Mutations in a minibinder designed against a DUF7226 domain-containing protein

The target is a DUF7226 domain-containing protein.

Target sequence: MDTSDFLQADDIYKVILVPSAVDKGFKTDDEIEKFIGVDSAGRQGRYYRLAAEKFGLVFNENNLSTLTVEGQNFVALEDNSSKINFIANIMHRTELFSQAIKYLGGANPKPSLTDLKDWFVQRYPGSENTAERRFSTFEKYLRATRFI

Starting binder sequence: MSIEELKKIIEFLKAIRRSLFFVQFMLFYLLEALEKMLEKVGPGSGSSKVIKFLIFIVEILIEILSDILMRLEIKISKYKKKAKEEKEKEKEQ

This is the structural model for those sequences.
Amino acid sequence: MDTSDFLQADDIYKVILVPSAVDKGFKTDDEIEKFIGVDSAGRQGRYYRLAAEKFGLVFNENNLSTLTVEGQNFVALEDNSSKINFIANIMHRTELFSQAIKYLGGANPKPSLTDLKDWFVQRYPGSENTAERRFSTFEKYLRATRFI
Amino acid sequence: MSIEELKKIIEFLKAIRRSLFFVQFMLFYLLEALEKMLEKVGPGSGSSKVIKFLIFIVEILIEILSDILMRLEIKISKYKKKAKEEKEKEKEQ
């Protein structure tokens, strides 16, 4: 895994808004950023779009995002609970999250938060300081989808 | 269809969802147990071929189940939308 497999978008509930933004015609990272309510001169919009793209909900080419088939289905979901459940099932198909879910489900006794952090840091290809920040994001995704 | 009938369908689908979530967690538990067994017997042993086959089957089952759960979320949302529309029709009376 390289650093692109490690998400930087901290708020999964804003990641949920990315496919909706694209559906409404907000297709560049700057436009997505304005729609989801973050202000960072396009940097946060890129992070949230990369997360949605990693989940296969959008496709980006030359800073123009379009919905995938799964993105179209996702936008049609009635509420955030359904959208979170949908993402939880996509996470079984992503390399980093599926490995984490397998680790959490098979260990006896259940891994502590410290165990999970150590597991994550060992797999991060960059500095330990950066790994700890990425772990904070990773933990938020797992908690939102109720894997932890 | 009546609001009562739609609510019953939604609750039935949610019950199926809960059962499938439980099966999914059991499959991940089984997968990890199989991988630990494979590590213990060694990748070149005769037993390793059987364990690898079981891992392959469990991984396929997990993927199928994830797709079913994603389709189930779509179906639940469809019925929730219908129930909301029927409730709005009753307000107009």

All structures and changes in binding described here are computed predictions rather than measurements.

Trial 1 makes I74E in the binder's second helix, where isoleucine rests against target N73 and F86. Provided I74E is present, the binder's hold on the target is predicted to loosen greatly, and the starting sequence remains the working design. The variant cannot be placed on the target with confidence. A carboxylate is probably a poor substitute for a hydrocarbon beside the ring of F86.

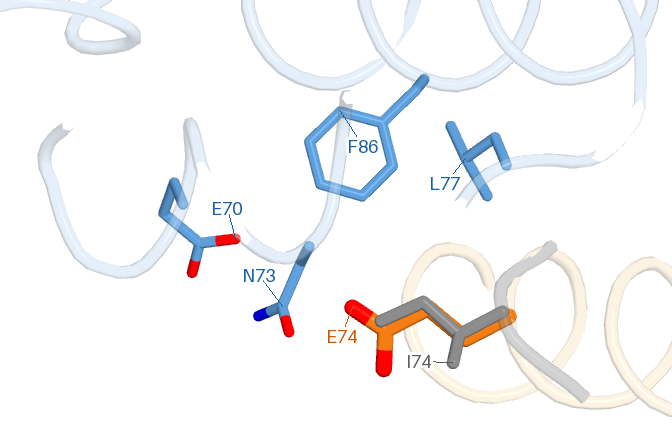
I74E laid onto the earlier design's pose, with the old side chain gray, the new one orange and target residues E70, N73, L77 and F86 blue. These views use one predicted model apiece and draw its polar contacts as dashes; the text counts only contacts that most of the models share.

Trial 2, L69Q, replaces a second-helix leucine lying against target N89. Versus the working design, L69Q is predicted to bind about equally well, and it is not kept. Glutamine preserves the contact and adds a hydrogen bond to N89, while binder F21 and K80 gain contacts with target F147 and E78, respectively. The polar bond may simply offset the loss of hydrophobic surface.

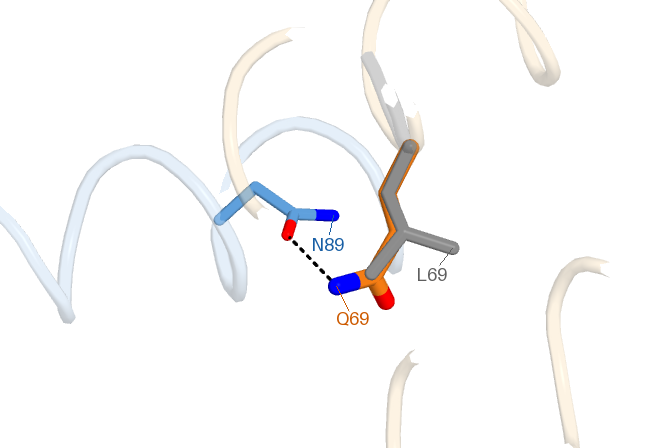
L69Q with target N89.

Trial 3, K81F, changes a second-helix lysine that only grazes target E78. The modelled interface after K81F is far less stable, and the mutation is dropped. No reliable binding arrangement emerges. Even with little direct contact, a positive charge may suit this acidic neighborhood much better than an aromatic ring.

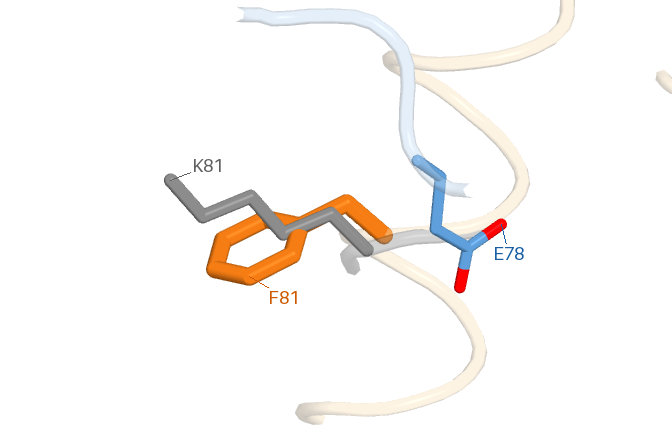
K81F with target E78.

Trial 4, R17M, alters a first-helix arginine in marginal contact with target N85. The computed outcome against the working design is strongly negative for binding, so arginine stays. The variant's placement is uncertain, and the slight original contact does not explain so large a loss. Arginine's charge or polarity may matter.

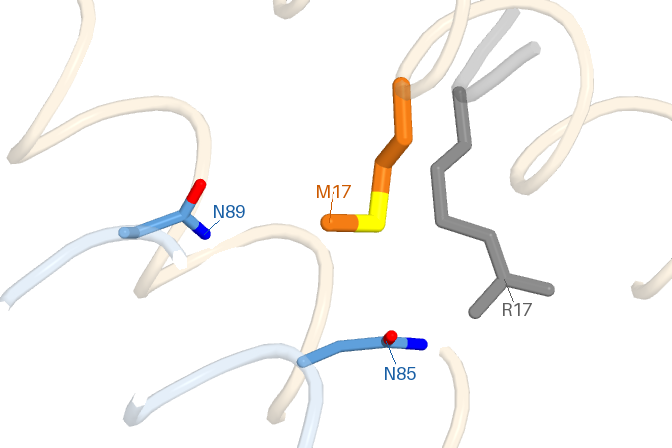
R17M with target N85 and N89.

Trial 5, R17Q, puts glutamine in place of the same arginine at the edge of target N85. With R17Q, the binder is expected to bind less avidly, and the working design is unchanged. Again there is no dependable model of the complex. The loss is smaller than with methionine, suggesting that a neutral polar group supplies part of what arginine offers.

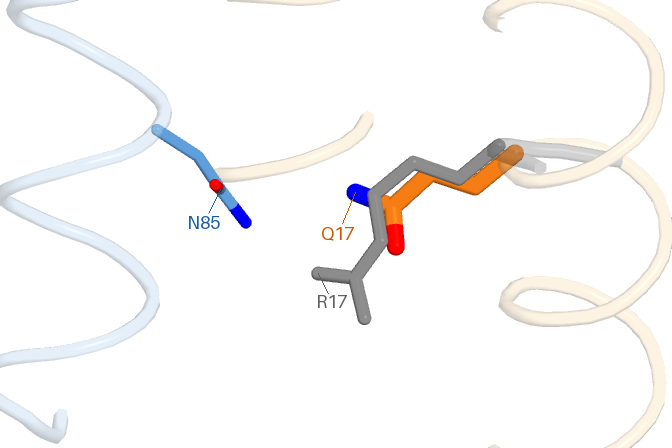
R17Q with target N85.

Trial 6, M70K, replaces a second-helix methionine nestled against target F86, N89 and I90. Against the working design, the M70K variant loses on predicted affinity and is discarded. Its position on the target is unresolved. Lysine is similarly long and flexible, but its charged tip is probably costly to bury against F86 and I90.

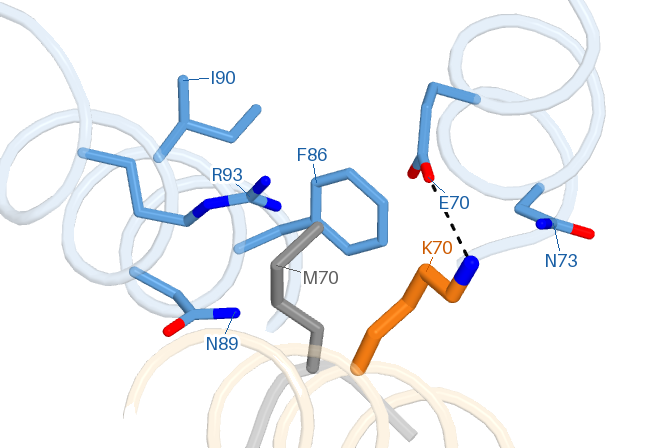
M70K with target E70, N73, F86, N89, I90 and R93.

Trial 7 makes S77G in the second helix, where serine touches target L77 and E78 and hydrogen-bonds to the E78 backbone. With glycine present, the binder's hold is predicted to loosen sharply, so serine is retained. The prediction settles on no trustworthy arrangement. Glycine lacks a hydroxyl to offer this target loop, and its flexibility may also weaken the binder's helix.

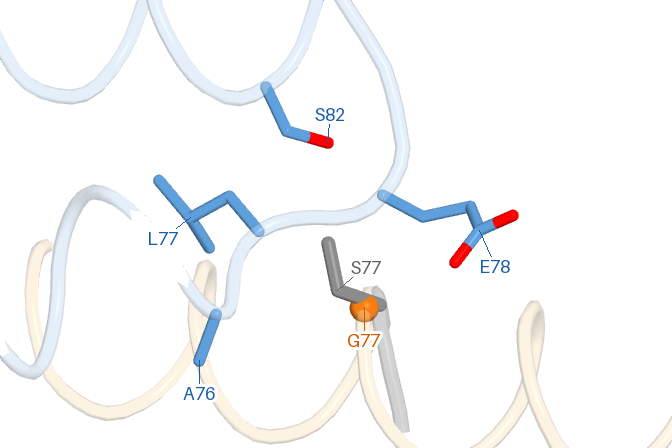
S77G with target A76, L77, E78 and S82.

Trial 8, Y29E, changes a first-helix tyrosine that brushes target G105. Versus the working design, Y29E is predicted to bind worse, and it is set aside. The variant has no well-defined placement, and the faint original contact explains little. One possibility is that glutamate is repelled by the exposed backbone carbonyls where this target helix ends.

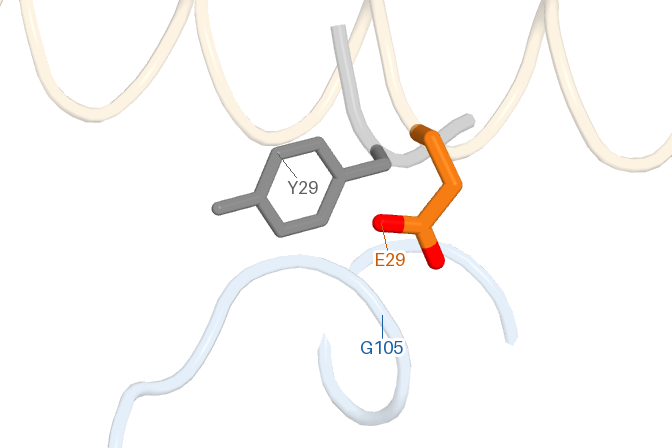
Y29E with target G105.

Trial 9, E32W, replaces a first-helix glutamate resting on target G106. The modelled interface after E32W is more stable, and this variant becomes the working design. The tryptophan makes no consistent contact with the target in this model, although binder K80 gains one with target E78. The contacts leave the gain largely unexplained; removing a negative charge from the end of the target helix may contribute.

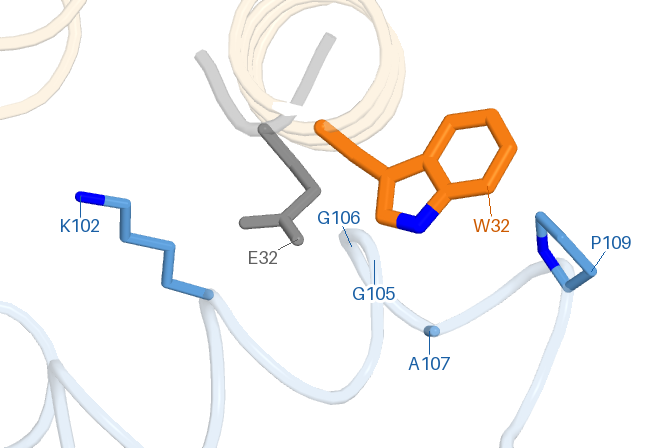
E32W with target K102, G105, G106, A107 and P109.

Trial 10, K81R, returns to the binder lysine that skims target E78. Computed against the working design, the outcome is positive for binding, and K81R is carried forward alongside E32W. Arginine forms a salt bridge with E78 and a hydrogen bond to the backbone of target A76. It keeps the charge that phenylalanine lacked, and its broad guanidinium group can reach two partners, which may help in this sequence.

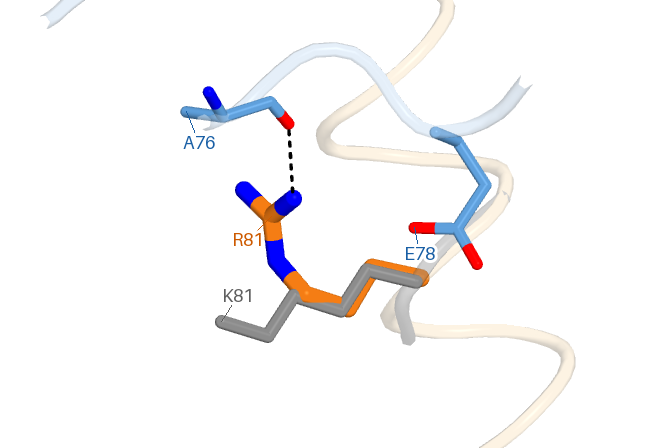
K81R with target A76 and E78.

Trial 11, E63Y, changes a second-helix glutamate with no persistent target contact. With E63Y, the binder is expected to bind more avidly, and the mutation joins the working design. Tyrosine lies against target R93. An aromatic ring can pair with arginine's flat, charged head or its aliphatic stem, plausibly extending the interface to a previously idle position.

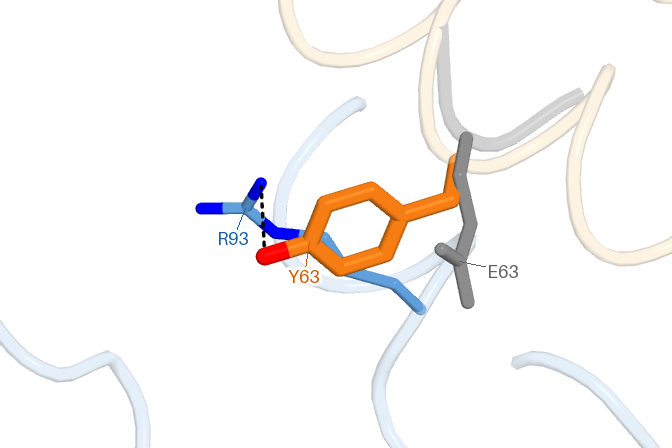
E63Y with target R93.

Trial 12, S66N, enlarges a second-helix serine that sits against target N89. Against the working design, the S66N variant loses on predicted affinity and is not adopted. Asparagine contacts target H92 instead of N89. The larger amide may fit poorly in a space that accommodates serine.

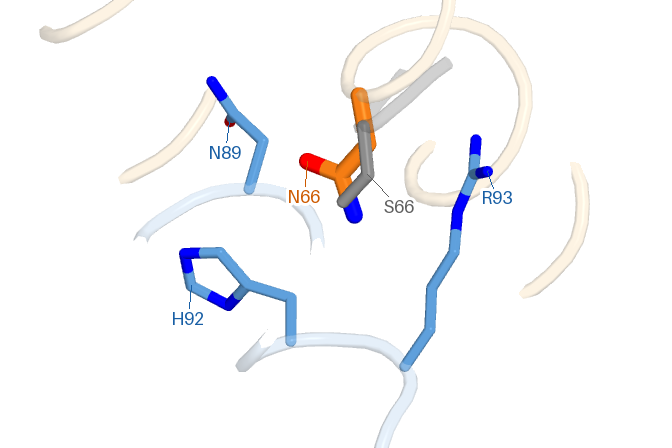
S66N with target N89, H92 and R93.

Trial 13 makes Q24N in the first helix, where glutamine in the working design hydrogen-bonds to target N89 and H92 and leans on H92. Provided Q24N is present, the binder's hold is predicted to tighten, and the mutation is kept. Asparagine retains both interactions with H92 but gives up the bond to N89. Binder F21 gains contacts with target H92 and F147, and binder W32 with target K102, while binder S66 and S77 lose packing against target N89 and E78, respectively. The shorter side chain may let the first helix settle closer, bringing its aromatic residues into play.

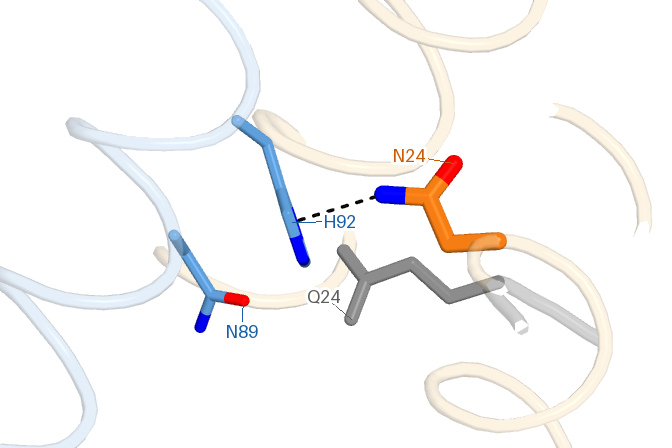
Q24N with target N89 and H92.

Trial 14, R81K, restores lysine where binder arginine forms a salt bridge with target E78 and bonds to the backbone of target A76. Versus the working design, R81K is predicted to bind about equally well, and arginine stays. Lysine only skirts E78, and binder M70 loses a contact with target R93. Arginine's earlier advantage thus seems to depend on the rest of the sequence, and positive charge may matter more than its particular bonds.

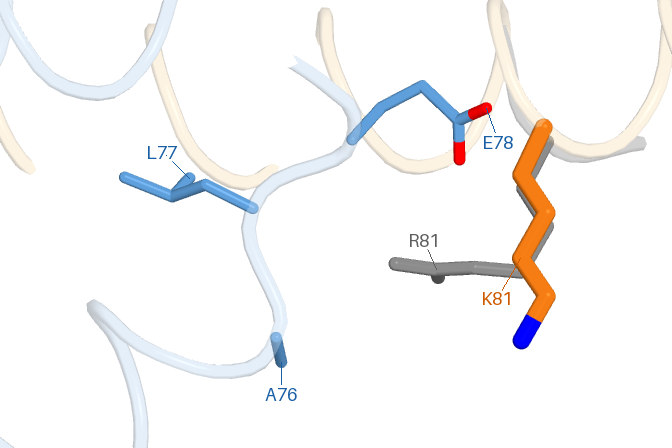
R81K with target A76, L77 and E78.

Trial 15, F21W, enlarges a first-helix phenylalanine set against target H92 and F147. The modelled interface after F21W is about as stable as before, so phenylalanine is retained. Tryptophan keeps both contacts and adds target A88, but binder M70 loses contact with target E70, and binder E73 loses its hydrogen bond and packing with target S82. Gains on one helix may be cancelled by losses on the other.

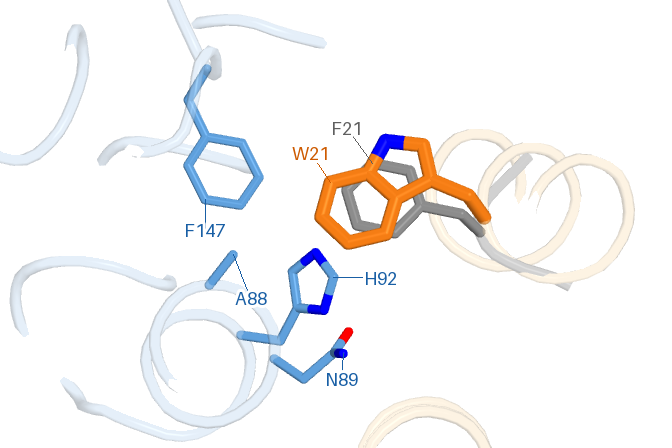
F21W with target A88, N89, H92 and F147.

The best design overall is Q24N/E32W/E63Y/K81R, which is predicted to bind far better than the starting design, with a confidently modelled interface.

Final binder sequence: MSIEELKKIIEFLKAIRRSLFFVNFMLFYLLWALEKMLEKVGPGSGSSKVIKFLIFIVEILIYILSDILMRLEIKISKYKRKAKEEKEKEKEQ

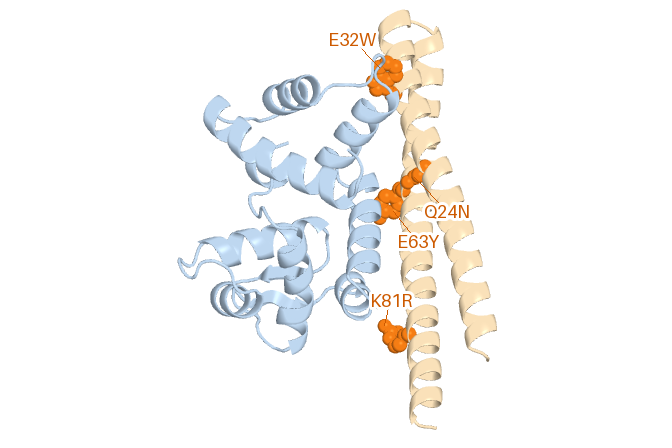
The final complex, with the target pale blue, the binder pale orange and side chains that differ from the start shown as orange spheres.

On the binder's second helix, the predictions favor hydrophobic M70 and I74 against target F86 and its neighbors, and S77 bonding to the backbone of target E78. They favor a positive charge at binder position 81, beside binder K80 and K84, which form salt bridges with target D79 and E78. Tyrosine at position 63 suits target R93, position 66 prefers serine to asparagine, and position 69 accepts leucine or glutamine.

On the first helix, the predictions favor a short amide at position 24, bonding to target H92, and tryptophan at 32, which in the final model covers target K102, Y103, G106 and A107. Either phenylalanine or tryptophan serves at 21. Binder F28, L31 and E35 also meet target K102, though none is tested. The changes to avoid are charges at binder positions 70 and 74, glycine at 77, phenylalanine at 81, glutamate at 29 and neutral replacements for R17; the last three show that residues with little initial contact can still matter to predicted binding.